The target is a cysteine-rich CPCC domain-containing protein from a Magnetococcales bacterium, possibly just one domain of it.

Target sequence: MQATNNDKPRTHCLVCGFDFGQEVIREDDCPCCGFFMGYFWEDAGLEHIRIGRLHWIEKQKARWDSPAMQPAEWSVDKAWAQVRANVPKKFQ

Starting minibinder: NEEVEEDGDSFMRAMRLLKRIYKESAIARKYYKKIFDLIAKVVDNDKALEKVIPKLEKLLDYVREAEEGKLSDKELEKKIKEIIKEIKKIVENN

This is the structural model for those sequences.
């Protein structure tokens, strides 16, 4: 059953904006950036999210943690576009 | 092939160890943010991270000893604080 818009659960990774297509649970690992979602459940600060994002983009070149799921036309520019589109502005 | 090399990133290896510590001990879980803060300060410093990783492995060993009844909750918490102090020294010296 889908959540309502008024109590909409988080469905995207706060680091990279990957769309899980369903409510994120604490035990999820993001297949895109590779981060454990439990870290951001208990008030992980914006600084930690940004450090993880920058490491992923700059050192790992935005490569997916699960390469089989990576889109064929993937790039650092598309990674930033995904962040801008899907991560709430306050966590960008 | 990059799939063969995916365990090589020191920051992600440290974060996966922290994940296991977080999941395996309610007591250690109380310290995850403090440990994450320290690891994050050396996110791009592979030499520092390679020194931090054994400390996290030792912490996981203590968590498992406590699960076996070999350490009380108080003893485990003391060991966690000692490990955090060691990690702080590594971070501050790099």
């Amino acid at each position: 059953m889908q959540a309502t818009n008024n109590d909409k659960p988080r469905t995207h990774c706060l680091v990279c904006g990957f769309d899980f297509g369903q409510e994120v649970i604490r035990e999820d690992d993001c297949p895109c950036c590779g981060f454990f979602m439990g870290y951001f459940w208990e008030d992980a600060g914006l600084e930690h999210i940004r450090i993880g994002r920058l490491h992923w983009i700059e050192k790992q070149k935005a490569r997916w943690d699960s390469p089989a799921m990576q889109p064929a036309e993937w790039s650092v520019d598309k990674a930033w576009a995904q962040v801008r589109a899907n991560v709430p502005k306050k966590f960008q | 092939n990059e799939e063969v090399e995916e365990d090589g990133d020191s920051f992600m290896r440290a974060m996966r160890l922290l994940k296991r510590i977080y999941k395996e001990s309610a007591i250690a879980r109380k310290y995850y943010k403090k440990i994450f803060d320290l690891i994050a300060k050396v996110v791009d410093n592979d030499k520092a991270l390679e020194k931090v990783i054994p400390k996290l492995e030792k912490l996981l060993d203590y968590v498992r000893e406590a699960e076996e009844g070999k350490l009380s909750d108080k003893e485990l918490e003391k060991k966690i604080k000692e490990i955090i102090k060691e990690i702080k020294k590594i971070v501050e010296n790099n």

Every structure and every change in binding described here comes from computation, not from measurement.

## Design 1: K23L

With K23L, in the binder's first helix, the modelled interface improves. Both lysine and leucine rest against target F36, but an uncharged, greasy side chain probably suits that aromatic ring better. This becomes the parent sequence.

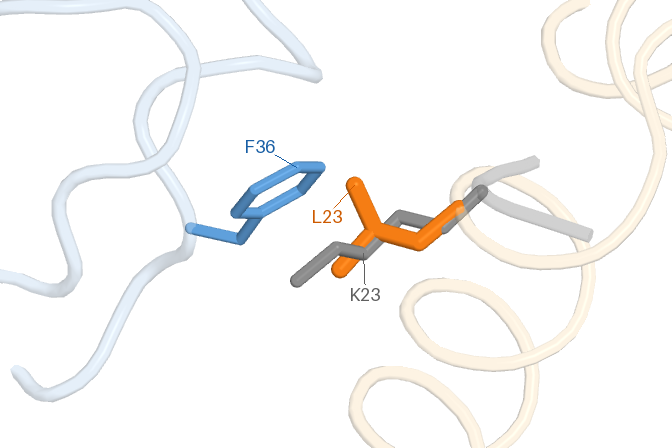
K23L beside target F36, with the old side chain in gray, the new one in orange and the target in blue. Only one of the repeated predictions is pictured each time, with dashes for its possible hydrogen bonds; the description keeps to bonds found in a majority of the models.

## Design 2: Y32R

Y32R, in the second helix, is predicted to be neutral. The tyrosine lies against target Y39 and hydrogen-bonds to its backbone, whereas arginine forms a salt bridge with target D43. Binder M15 also loses touch with Y39. Gains and losses seem to cancel, and the parent sequence stays.

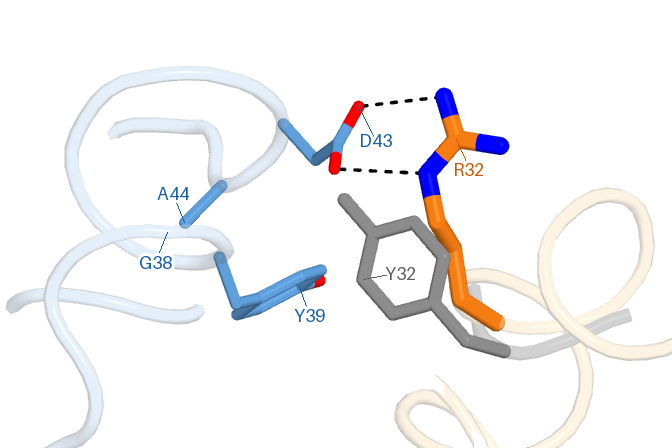
Y32R with target G38, Y39, D43 and A44.

## Design 3: K19L/K33Y/V43N

K19L/K33Y/V43N ranks far worse, with no reliable bound structure. In the parent sequence, first-helix K19 pairs with target D29, second-helix K33 touches target D43, and loop residue V43 meets target I51 and H55. Leucine cannot form a salt bridge and asparagine is more polar than valine, but the effects cannot be separated.

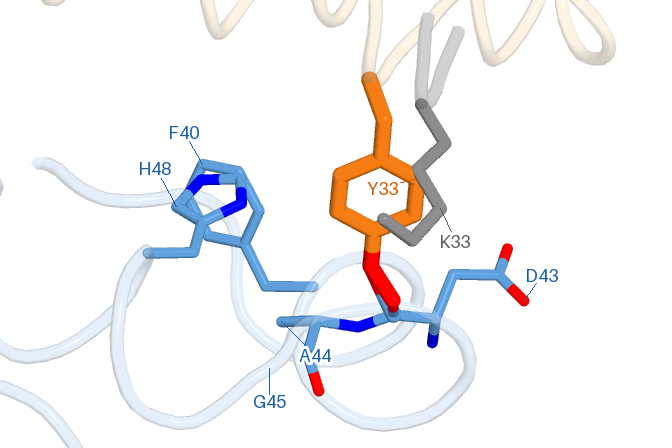
K33Y with target F40, D43, A44, G45 and H48.

## Design 4: F11W/M15W/L18T

The modelled interface deteriorates sharply with F11W/M15W/L18T, leaving no trustworthy placement. In the parent's first helix, F11 contacts target F35 and H55, while M15 and L18 lean on target Y39. Bulky tryptophans may crowd this surface and threonine may fall short of it, though no single replacement can be blamed.

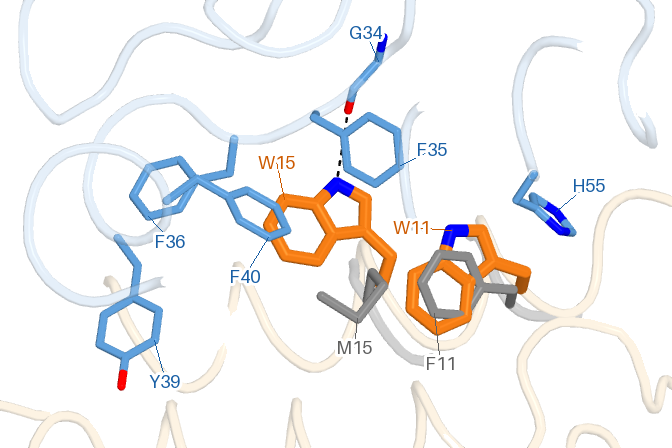
F11W and M15W with target G34, F35, F36, Y39, F40 and H55.

## Design 5: M15R

M15R is predicted to be strongly deleterious. Arginine keeps methionine's contact and backbone hydrogen bond with target Y39, and also reaches target F35. However, binder F11 and M12 both come away from F35. A long, charged side chain seems to disrupt this hydrophobic cluster.

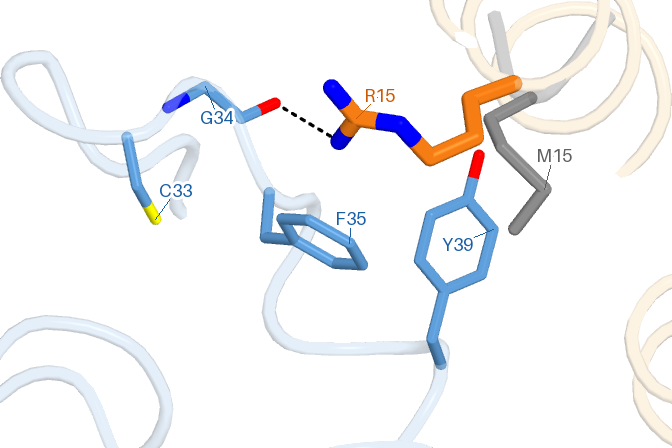
M15R with target C33, G34, F35 and Y39.

## Design 6: E6D

E6D, in the binder's opening loop, ranks level with the parent sequence and is not kept. Glutamate only grazes target Q60 and R63, and the shorter aspartate makes no lasting contact, so there was probably little to lose.

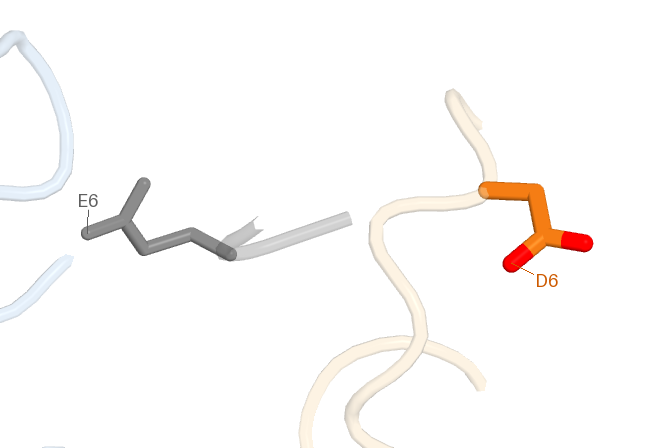
E6D, with the old binder overlaid on the new pose and no target residue near enough to draw.

## Design 7: F11S

F11S on its own ranks far worse, and the binder no longer settles convincingly on the target. A small, polar serine cannot cover target F35 and H55 as phenylalanine does, which suggests that this first-helix residue is an anchor.

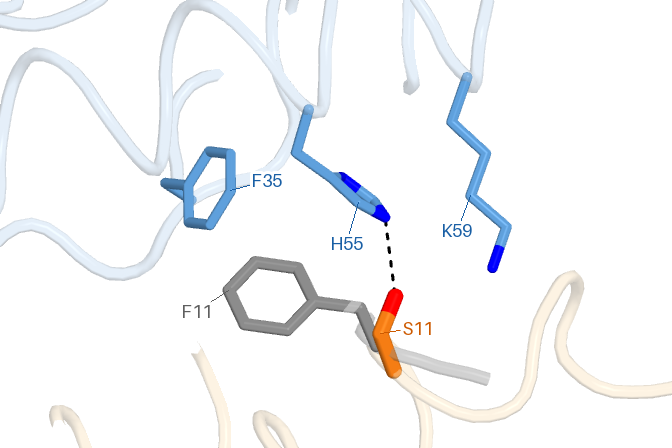
F11S with target F35, H55 and K59.

## Design 8: L23Y

L23Y leaves the modelled interface about as good as before. Tyrosine trades leucine's contact with target F36 for target E27 and F40, and hydrogen-bonds to the target backbone at M37, Y39 and F40. Meanwhile, binder M15 and Y22 lose their hydrogen bonds to the target, perhaps offsetting the gain. Leucine stays.

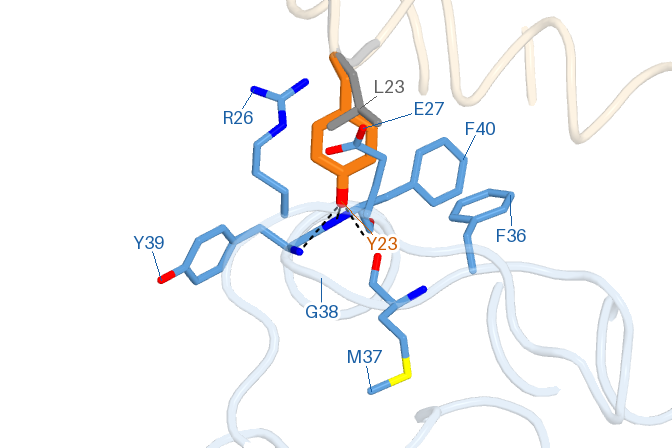
L23Y, with the old binder overlaid on the new pose, near target E27, F36, M37, Y39 and F40.

## Design 9: F11M

F11M is predicted to be highly deleterious. Methionine still touches target H55 but loses target F35. Since both methionine and serine fare badly here, the site appears to need the broad, flat shape of phenylalanine as well as its hydrophobicity.

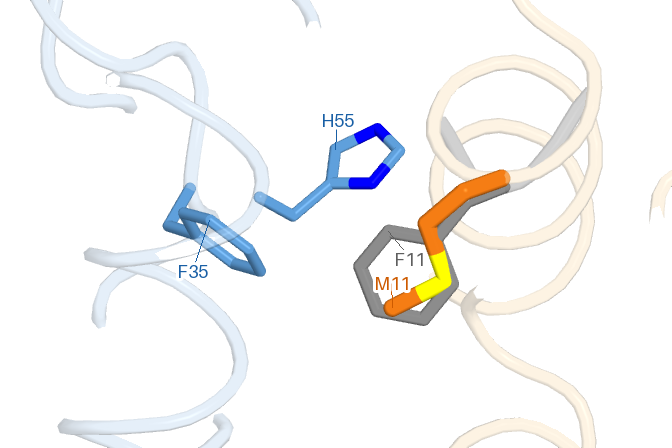
F11M with target F35 and H55.

## Design 10: L18K

With L18K, in the first helix, the modelled interface deteriorates. Leucine sits against target Y39, while lysine finds no steady partner. The binder shifts, and its M15 also lets go of Y39. Leucine probably helps seat the helix in a way that a flexible, charged residue does not.

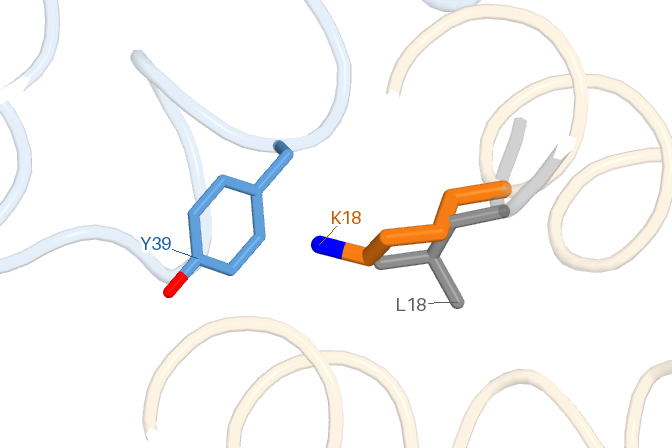
L18K beside target Y39.

## Design 11: F36L

F36L, in the binder's second helix, ranks better and becomes the parent sequence. Leucine keeps phenylalanine's contacts with target F40 and H48 but gives up target Y39. Binder M15 now reaches F40, and binder R16 pairs with target D65. That salt bridge also appears in designs that rank worse, so a more comfortable fit for the smaller side chain may be the better explanation.

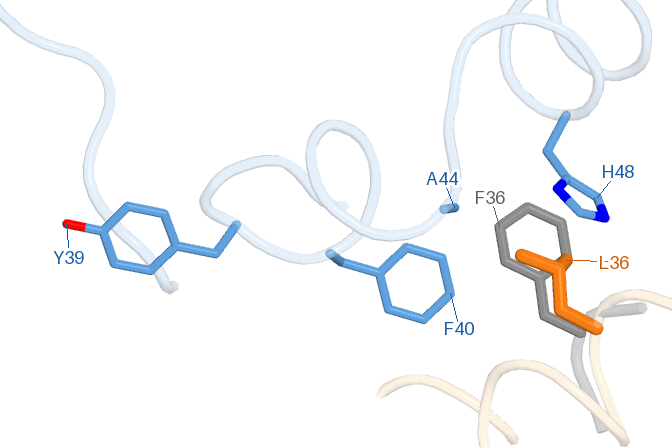
F36L with target Y39, F40, A44 and H48.

## Design 12: L23I/Y32H/A40E

L23I/Y32H/A40E is predicted to be deleterious. Isoleucine only brushes target F36. Histidine touches target Y39 but lacks the tyrosine's backbone hydrogen bonds to target F40 and A44. In the second helix, glutamate retains alanine's contact with target I51 and adds a hydrogen bond to target H48. The losses may outweigh this gain, but their individual shares are unknown.

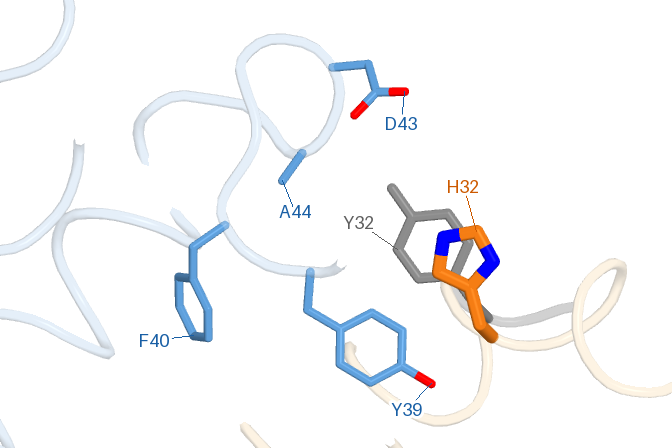
Y32H with target Y39, F40, D43 and A44.

## Design 13: Y32I/A40Y/K41A

The modelled interface improves with Y32I/A40Y/K41A, all in the second helix. Isoleucine gives up the old tyrosine's backbone hydrogen bonds and nestles against target Y39 and D43. Where alanine reached only target I51, the new tyrosine also covers target H48 and hydrogen-bonds to its backbone. Binder position 41 has no persistent contact before or after.

Fuller coverage of the target helix is a plausible reason, although no replacement is tested alone. All three enter the parent sequence.

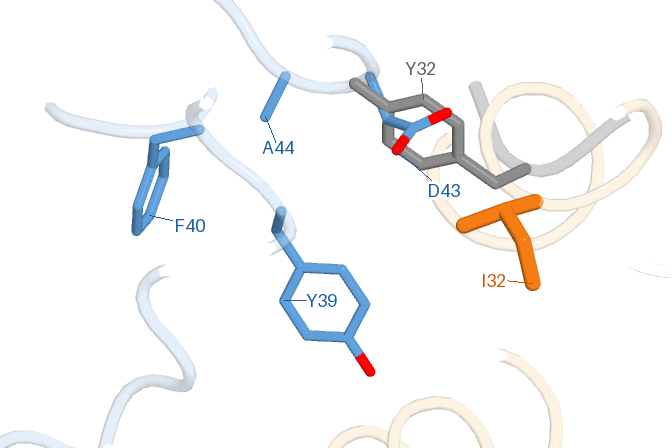
Y32I with target Y39, F40, D43 and A44.

## Design 14: D37E

D37E, in the second helix, ranks far worse. Aspartate hydrogen-bonds to target H48, whereas glutamate hardly meets it, and binder I32 and L36 slip off target D43. The charge is unchanged, so the extra carbon probably spoils the hydrogen bond's geometry.

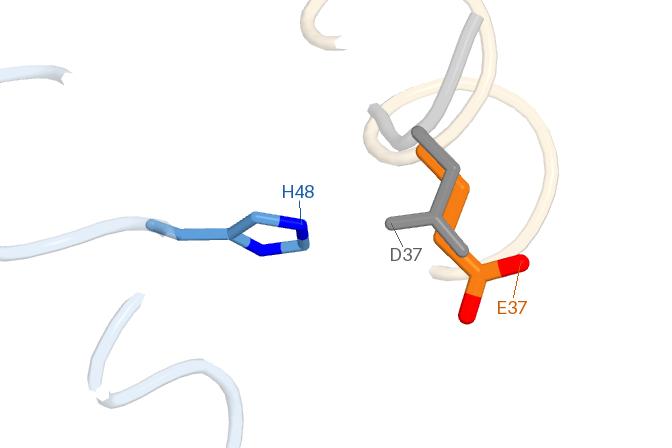
D37E beside target H48.

## Design 15: R29Y/K33S/V43L

R29Y/K33S/V43L is predicted to be strongly deleterious. Second-helix R29 sits near the like-charged target R26 but forms salt bridges with target E42 and D43. Tyrosine offers a neutral hydrogen bond to D43 instead. Serine touches target Y39 where lysine touched D43, and the loop leucine keeps target H55 but loses I51. Removing positive charge beside an acidic patch may be costly, but the loop replacement could matter too.

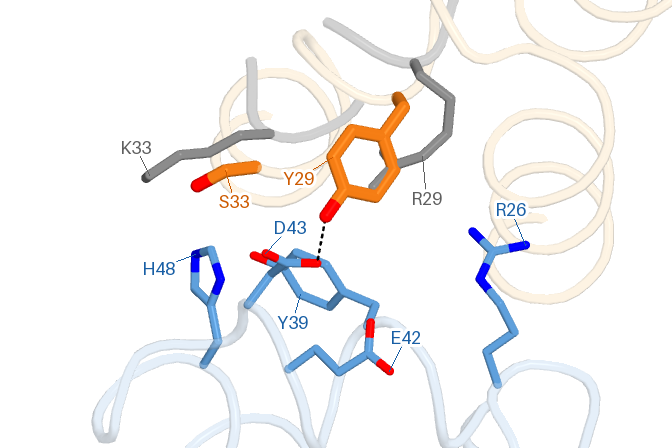
R29Y and K33S with target R26, Y39, E42, D43 and H48.

## Design 16: Y40R

With Y40R, the modelled interface deteriorates greatly. Arginine still lies along target H48 and I51 and reaches target E47, but tyrosine's backbone hydrogen bond to H48 is gone. Binder I32 and L36 also lose target D43. An uncharged ring seems to fit this helix surface better.

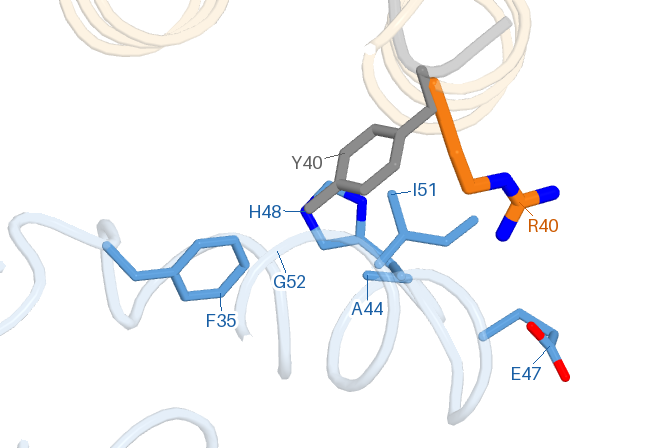
Y40R with target F35, A44, E47, H48, I51 and G52.

## Design 17: F11Q/L36R/Y40R

F11Q/L36R/Y40R ranks far worse and yields no dependable complex. Polar or charged side chains displace binder F11 at target F35, binder L36 near target Y39 and H48, and binder Y40 at target H48 and I51. Y40R alone is already predicted to be harmful, so the added cost of the others is unclear.

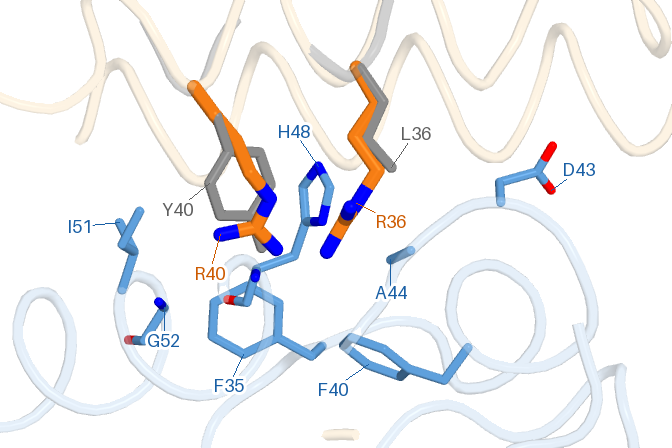
L36R and Y40R, overlaid on the earlier design's pose, with target F35, F40, D43, A44, H48 and I51.

## Design 18: M12A

M12A, in the first helix, is predicted to be deleterious. Methionine covers target G34 and F35, while alanine merely skims target Q60, and the salt bridge from binder R16 to target D65 disappears. A methyl group is probably too short to fill this site.

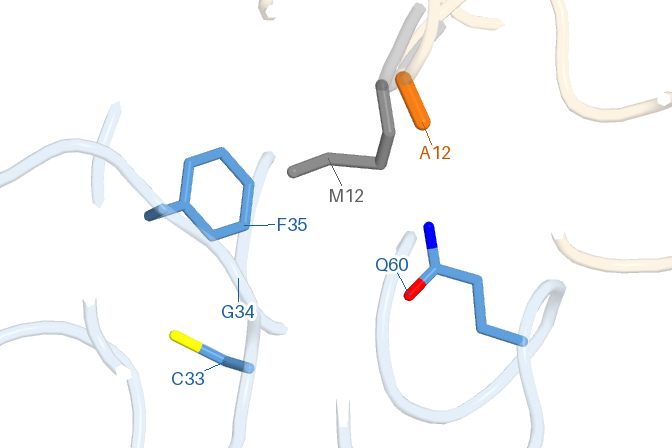
M12A with target C33, G34, F35 and Q60.

## What the target wants

The best sequence overall is design 13, which carries K23L/Y32I/F36L/A40Y/K41A. It ranks far better than the start, and its interface is predicted with confidence.

Final sequence: NEEVEEDGDSFMRAMRLLKRIYLESAIARKYIKKILDLIYAVVDNDKALEKVIPKLEKLLDYVREAEEGKLSDKELEKKIKEIIKEIKKIVENN

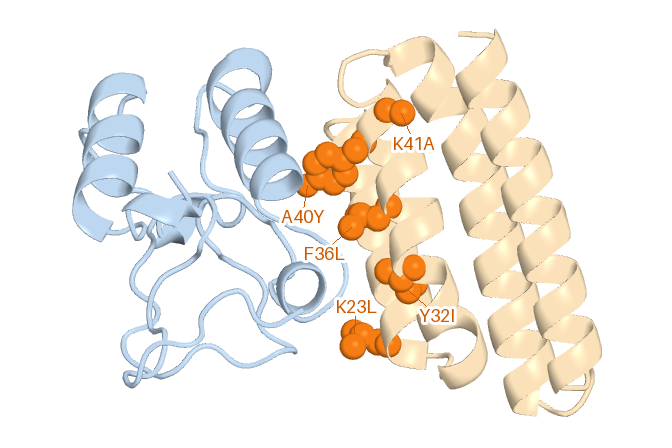
The final complex, with the target in pale blue, the binder in pale orange and side chains that differ from the start as orange spheres.

The predictions favor a hydrophobic first helix against the target's aromatic residues. Binder F11 spans target F35 and H55, with neither serine nor methionine an adequate substitute. Binder M12 and M15 add flexible, nonpolar cover around target F35, M15 and L18 hold target Y39, and L23 rests on target F36.

On the second helix, they favor leucine over phenylalanine at binder position 36, and tyrosine over arginine at position 40, against target H48 and I51. Binder D37 supplies a short hydrogen-bonding side chain for H48. Position 32 looks more tolerant. The salt bridges from binder K19 to target D29, and from binder R29 to target E42 and D43, seem worth keeping, although neither position is tested alone.

The predictions argue against positive charge at binder positions 15, 18 and 40, shrinking F11 or M12, and lengthening D37. They also caution against judging a replacement by its new contacts alone, since these often come at the expense of contacts elsewhere on the binder.